# A nanobody against the UPF0122 protein G7059_06260

The target is the UPF0122 protein G7059_06260 from Erysipelothrix, possibly just one domain of it. The binder is a 126-residue nanobody.

Target sequence: MNIEKTIINNRLFDLYDTLLTEKQKEVFQYYYHDDLSYQEIADILGISRAAVFDNLSRTLSLLEDYELKLGCMALIDDLTYLENKEVDRILNDYTRRKL

Starting design: EVQLVESGGGLVQPGGSLRLSCAASGRYFSLSAMAWYRQAPGKGRELVAGISSGGSTNYADSVKGRFTISRDNAKNTLYLQMNSLRPEDTAVYYCAAVLADLEDDDYSDPSYFQYWGQGTLVTVSS

Every structure and change in binding here is computed, and none is measured in the lab. Numbering is sequential along each chain and follows no antibody scheme.

The starting design meets a mostly helical surface, chiefly through its third binding loop, CDR3. Binder V98, A100, L102 and Y112 gather around target F53, while binder L99 rests against target L60, S61 and E64. Salt bridges join binder D101 to target K5, and binder E103 and D106 to target R49. Binder Q114 and Y115 hydrogen-bond to target S61. From CDR1, Y28 and L31 touch target I8, and from CDR2, S53 hydrogen-bonds to target N2.

Each trial edits the best binder so far, called the incumbent, and is compared with it.

## Trial 1: Y28H/L99D/L102F

By the model's reckoning, Y28H/L99D/L102F is a far weaker binder than the incumbent. The edits shrink the ring lying against target I8 and M73, put an acid near target E64, and add bulk beside target F53. The variant cannot be placed reliably, so its contacts are unknown, and no single edit can be blamed.

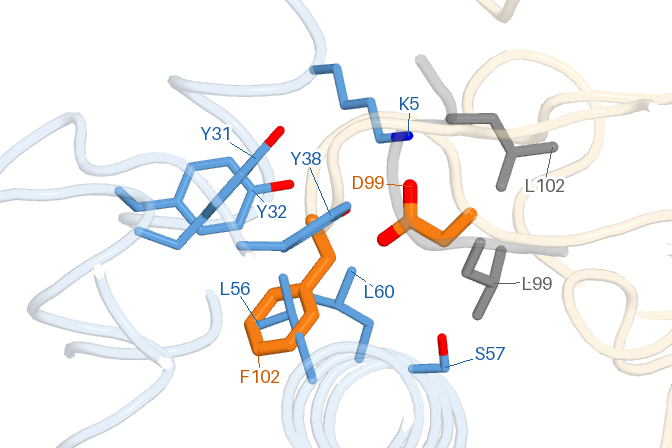
L102F and L99D on the earlier pose, with old side chains gray, new ones orange, and target residues, including K5, Y38 and L60, blue. The close-ups each come from a single predicted structure, whose polar contacts are dashed; the discussion ignores those that don't recur across predictions.

## Trial 2: D101F

For D101F, the computed verdict is strongly detrimental. In the incumbent, this CDR3 aspartate pairs with target K5 and hydrogen-bonds to target Y31. A phenyl ring can do neither and needs more room, which plausibly explains the loss.

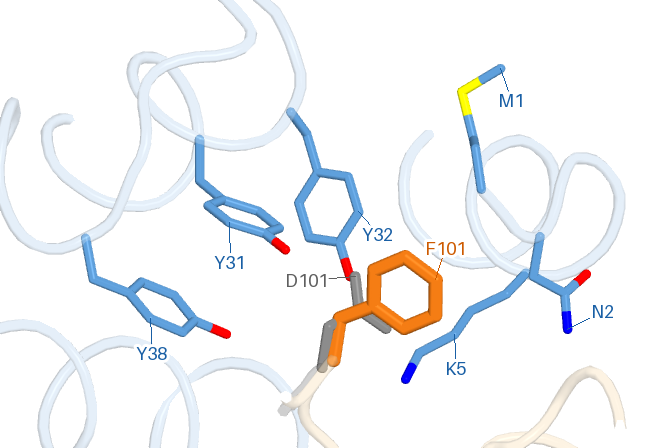
D101F on the earlier pose, with target K5, Y31 and Y38.

## Trial 3: A100V

Carrying A100V, the binder is predicted to be much weaker. Binder A100 sits against target F53 and S57. Valine is also nonpolar but branches close to the backbone, so the likely problem is lack of space.

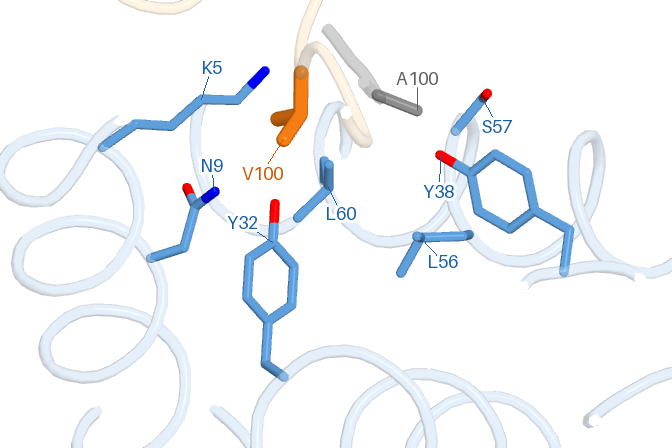
A100V on the earlier pose, with target L56, S57 and L60.

## Trial 4: Y28I/L31A/D106P

If Y28I/L31A/D106P is introduced, the forecast is severely impaired binding. CDR1 gives up an aromatic ring and most of the leucine that covers target K5 and I8, while CDR3 loses an acid paired with target R49. Any of these could matter.

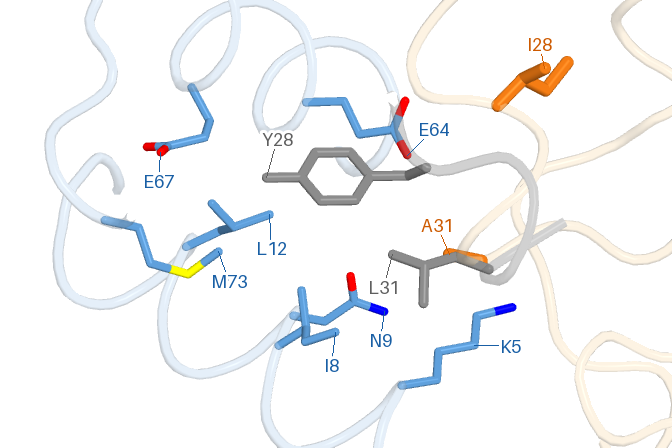
Y28I and L31A on the earlier pose, with target K5, I8 and E64.

## Trial 5: V98I/L102F/Y112N

In silico, V98I/L102F/Y112N should lower affinity sharply. All three original residues touch target F53, and binder Y112 also hydrogen-bonds to target R49. Enlarging two and shortening the third may spoil the fit around the target's ring.

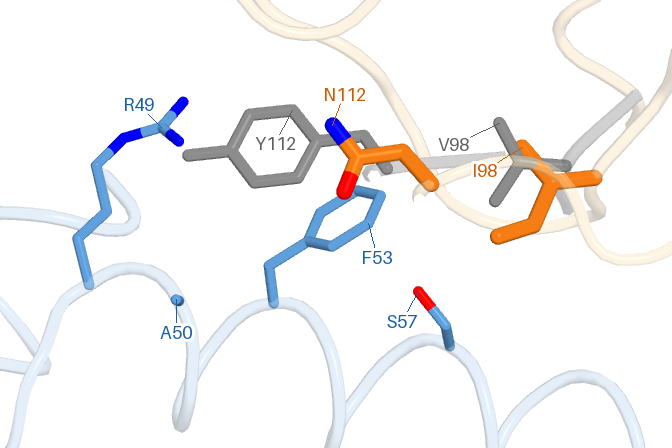
Y112N and V98I, with target R49, A50, F53 and S57.

## Trial 6: R27Y/L99H/D101Y

Between R27Y/L99H/D101Y and the incumbent, the predicted advantage lies heavily with the incumbent. Binder R27 only grazes the target, but L99 lies against a target helix and D101 pairs with target K5. An aromatic ring at position 101 echoes trial 2 and may be enough to explain the result.

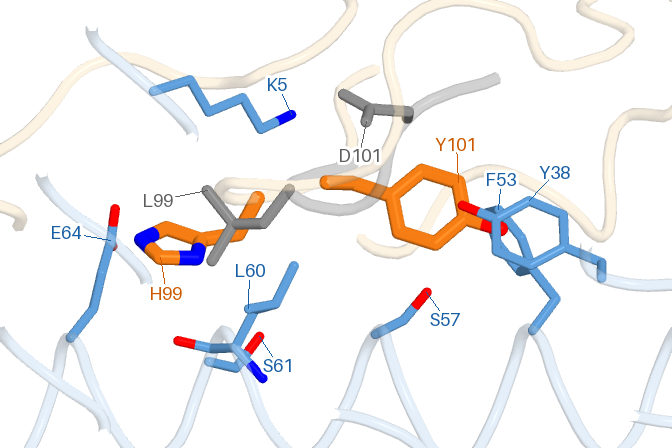
D101Y and L99H on the earlier pose, with target K5, Y38 and S61.

## Trial 7: Y28F/L99R/Q114D

The Y28F/L99R/Q114D variant is, by the model's estimate, a much weaker binder. Position 28 loses its hydroxyl, a long cation replaces the leucine beside target L60, and position 114 becomes shorter and acidic. That aspartate might fail to reach target S57 and S61, but no dependable structure shows this.

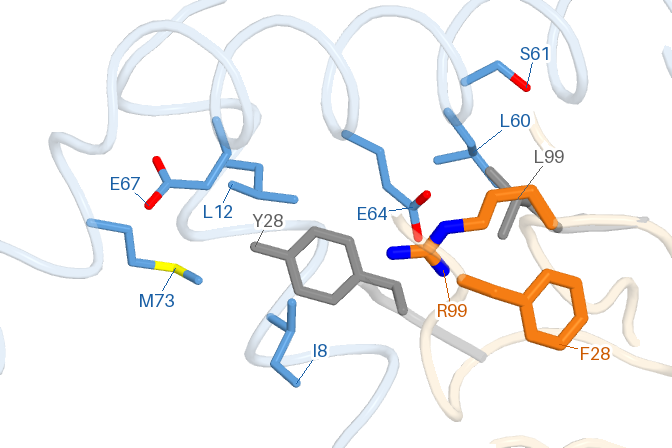
L99R and Y28F on the earlier pose, with target L60, E64 and E67.

## Trial 8: L99D/L102P/E103D

The computed verdict on L99D/L102P/E103D is beneficial, and this variant becomes the incumbent. Binder D99 keeps the backbone hydrogen bond to target K5 and adds one to target S61. Binder P102 still touches target F53, and binder D103 keeps the salt bridge to target R49 while settling against target Y38. Nearby, binder A100 gains contact with target L56.

There are apparent costs: binder D99 sits near the like charge of target E64, and binder D101 loses its hydrogen bond to target Y31. Proline may stiffen CDR3 in a useful shape, but the credit belongs to the three edits together. L99D also appears in trial 1, which shows how little a combined result says about one member.

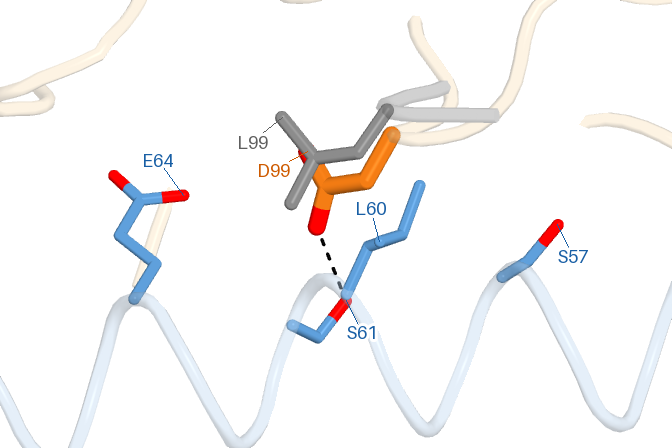
L99D, with target S57, L60, S61 and E64.

## Trial 9: A100D

With A100D, the binder is expected to be far weaker than the new incumbent. The alanine now nestles among target F53, L56 and S57, where a charged group would probably be crowded and cut off from water. Together with A100V, this suggests a site with room for very little.

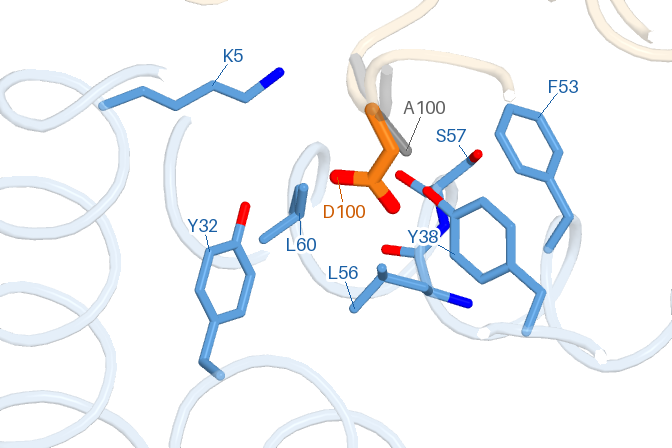
A100D on the earlier pose, with target F53, L56 and S57.

## Trial 10: Y112R

Introducing Y112R brings a large predicted impairment. This CDR3 tyrosine lies against target A50 and F53 and hydrogen-bonds to target R49. Arginine removes the ring and brings a positive charge toward another, and both changes could hurt.

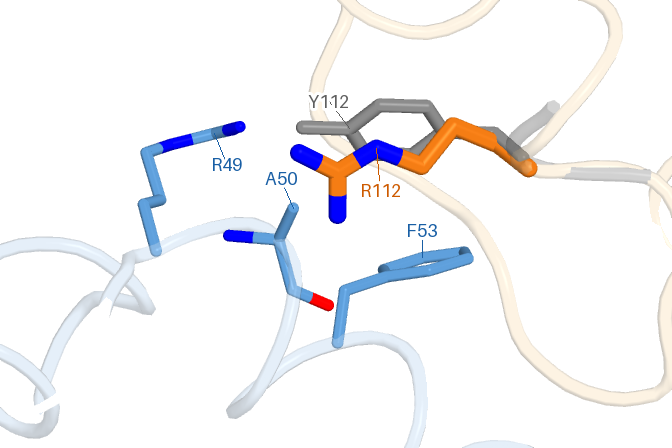
Y112R on the earlier pose, with target R49, A50 and F53.

## Trial 11: L31Q/P102Y/Y112I

By computation, L31Q/P102Y/Y112I should greatly reduce affinity. A polar amide replaces the leucine on target K5 and I8, and both the proline and the tyrosine touching target F53 are exchanged. Losing binder Y112 is a reasonable suspect after trial 10, though it is not isolated here.

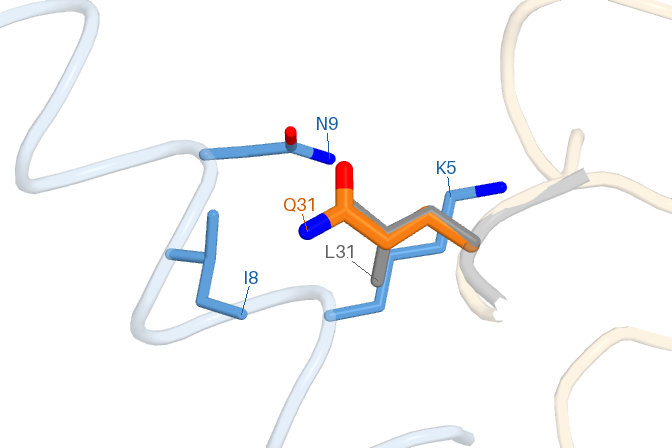
L31Q on the earlier pose, with target K5, I8 and N9.

## Trial 12: S53M

S53M versus the incumbent gives the incumbent a wide modelled advantage. This CDR2 serine hydrogen-bonds to target N2 through both backbone and side chain. Methionine lacks the hydroxyl and may be too long to allow such a close approach.

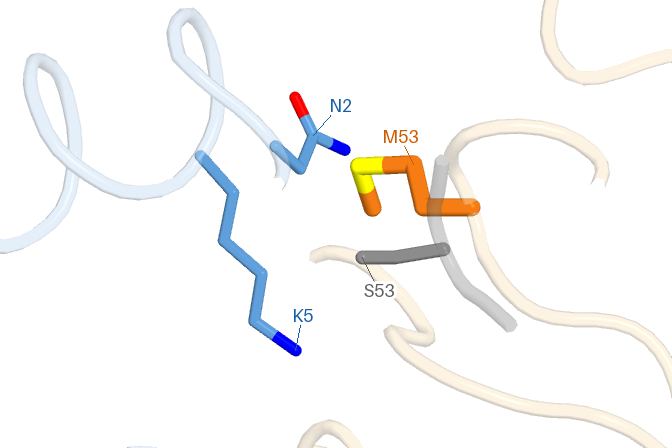
S53M on the earlier pose, with target N2 and K5.

## Trial 13: Y115W

As the model sees it, Y115W makes a far weaker binder. The tyrosine, at the end of CDR3, hydrogen-bonds to target S61. Tryptophan is wider and has no hydroxyl, so being aromatic appears insufficient here.

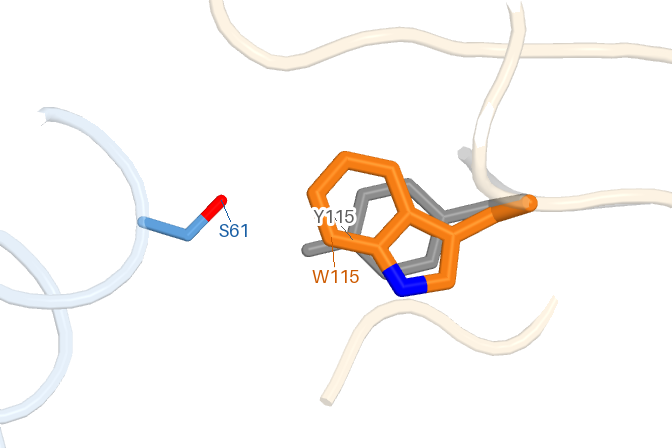
Y115W on the earlier pose, with target S61.

## Trial 14: D99H/P102L/Q114D

D99H/P102L/Q114D is computed to be highly detrimental. The edits replace side chains at 99 and 114 that hydrogen-bond to target S61, and release the proline's constraint on the loop. Q114D recurs from trial 7, again in company, so its own effect stays unknown.

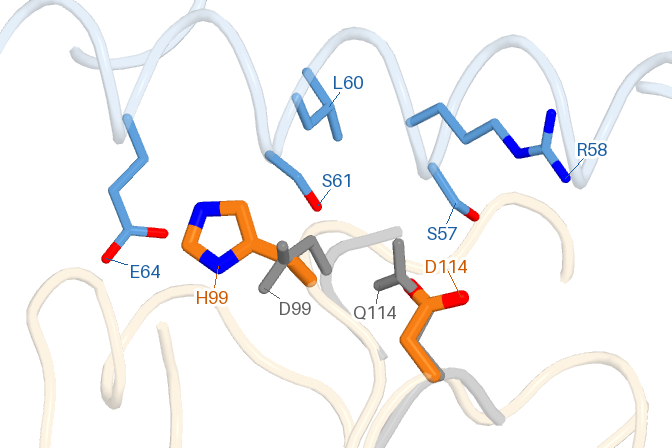
D99H and Q114D on the earlier pose, with target S57, S61 and E64.

## Trial 15: Y28K/D99R/D101Y

Carrying Y28K/D99R/D101Y, the nanobody is predicted to bind much more weakly. Positive charges at 28 and 99 look attractive beside target E64. However, they displace the ring's packing and the aspartate's bond to target S61, while D101Y removes the salt bridge to target K5. Those losses may outweigh any new attraction.

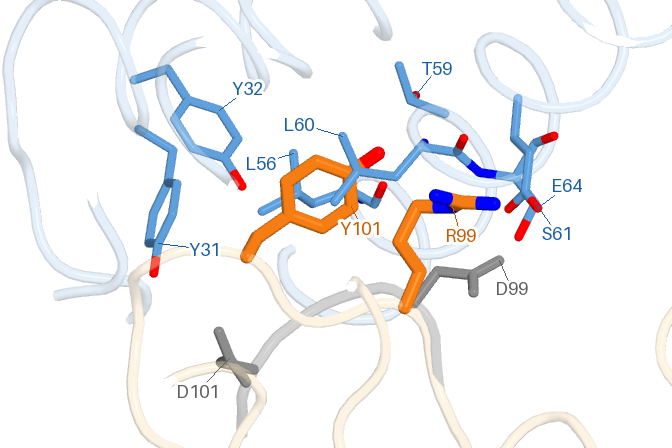
D99R and D101Y on the earlier pose, with target Y31, S61 and E64.

## Trial 16: L31W/G54N/P102W

If L31W/G54N/P102W is introduced, modelled binding suffers badly. Tryptophans replace the leucine on target K5 and I8 and the proline on target F53, and a CDR2 glycine that just brushes target N2 gains a side chain. Crowding is plausible, although the variant's placement is too uncertain to tell.

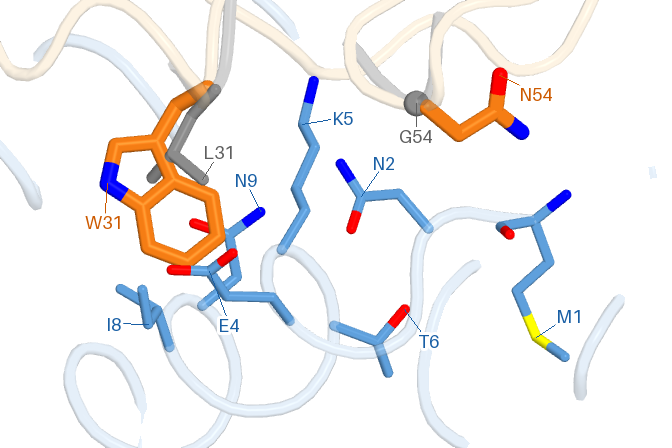
L31W and G54N on the earlier pose, with target N2, K5 and I8.

## Trial 17: Y28F

In silico, Y28F should raise affinity, and the edit is carried forward. The CDR1 tyrosine touches target E64, E67 and M73, with a backbone hydrogen bond to E64. Phenylalanine loses that bond, stays against both glutamates, and trades target M73 for L68. Dropping the hydroxyl perhaps lets the ring settle better on nonpolar surface. In hindsight, the other edits are the likelier culprits in trial 7, though the incumbent differs.

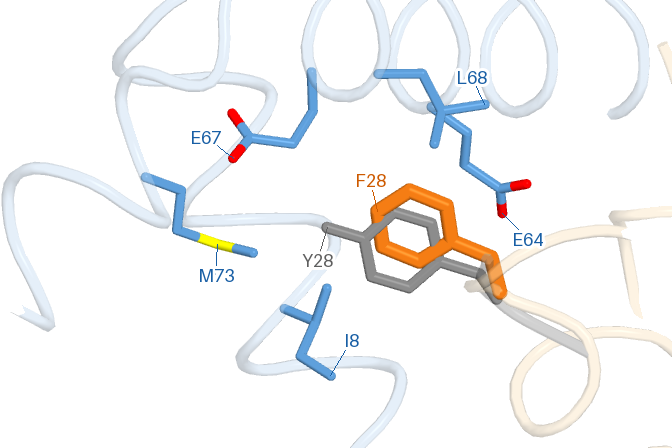
Y28F, with target E64, E67, L68 and M73.

## Trial 18: L31R/P102M/Q114S

Set against the incumbent, L31R/P102M/Q114S falls far behind in predicted binding. Arginine brings a positive charge toward target K5, methionine replaces the rigid proline at target F53, and serine may be too short to reach target S57 and S61. Their effects cannot be separated.

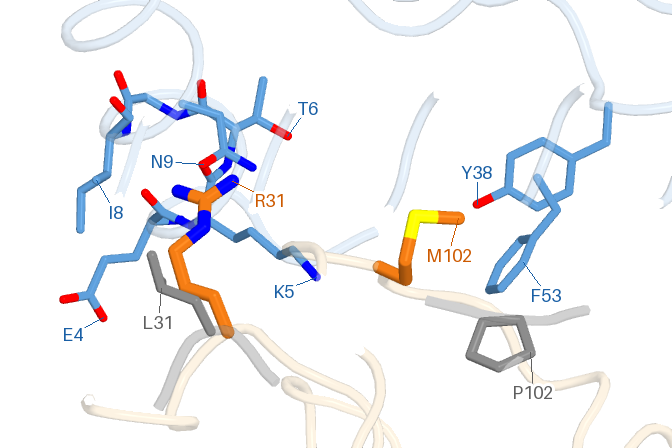
L31R and P102M on the earlier pose, with target K5, I8 and F53.

## Trial 19: D104P

By the model's reckoning, D104P binds about as well as the incumbent, which stays in place. Neither aspartate nor proline makes lasting contact with the target from this CDR3 position, which fits the tie.

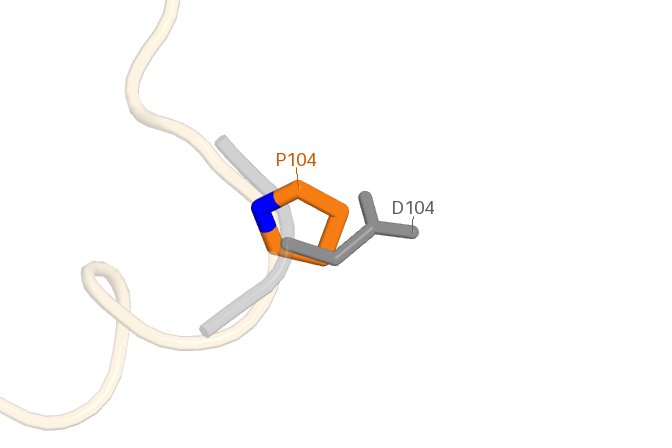
D104P, with no target residue close enough to draw.

## The best design and what the target wants

The best design carries Y28F/L99D/L102P/E103D. It ranks far above the start in predicted binding, and its interface is modelled with confidence.

Final design: EVQLVESGGGLVQPGGSLRLSCAASGRFFSLSAMAWYRQAPGKGRELVAGISSGGSTNYADSVKGRFTISRDNAKNTLYLQMNSLRPEDTAVYYCAAVDADPDDDDYSDPSYFQYWGQGTLVTVSS

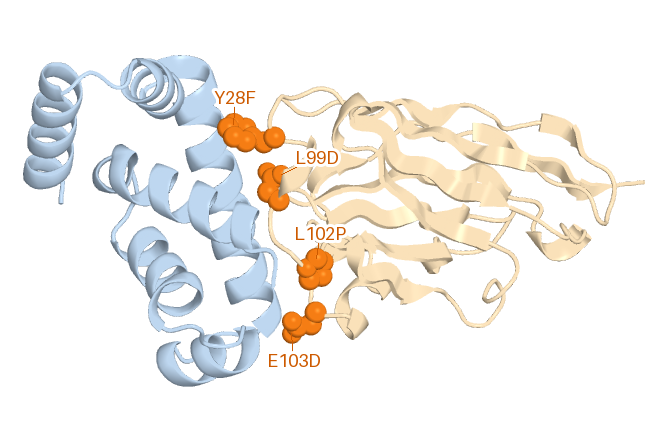
The final complex, with the target pale blue, the binder pale orange and side chains that differ from the start as orange spheres.

The predictions favor a compact CDR3 surface around target F53, made of binder V98, A100, P102 and Y112. Single edits support keeping alanine at 100 and tyrosine at 112. They also support an acid at binder 101, facing target K5. Binder D103 and D106 offer similar partners to target R49, although D99, P102 and D103 are favored only as a set, and D106 is never tested alone.

Around this core, the predictions favor hydroxyl groups on binder S53 and Y115, for target N2 and S61 respectively, and a plain phenyl ring at binder 28, against target E64, E67 and L68. Binder L31 and Q114 seem worth keeping for their nonpolar contact and hydrogen bonds, on the weaker evidence of combined edits.

The changes to avoid in the binder, according to the predictions, are extra bulk at 53, 100 or 115, an aromatic ring in place of the acid at 101, and a positive charge at 112 beside target R49.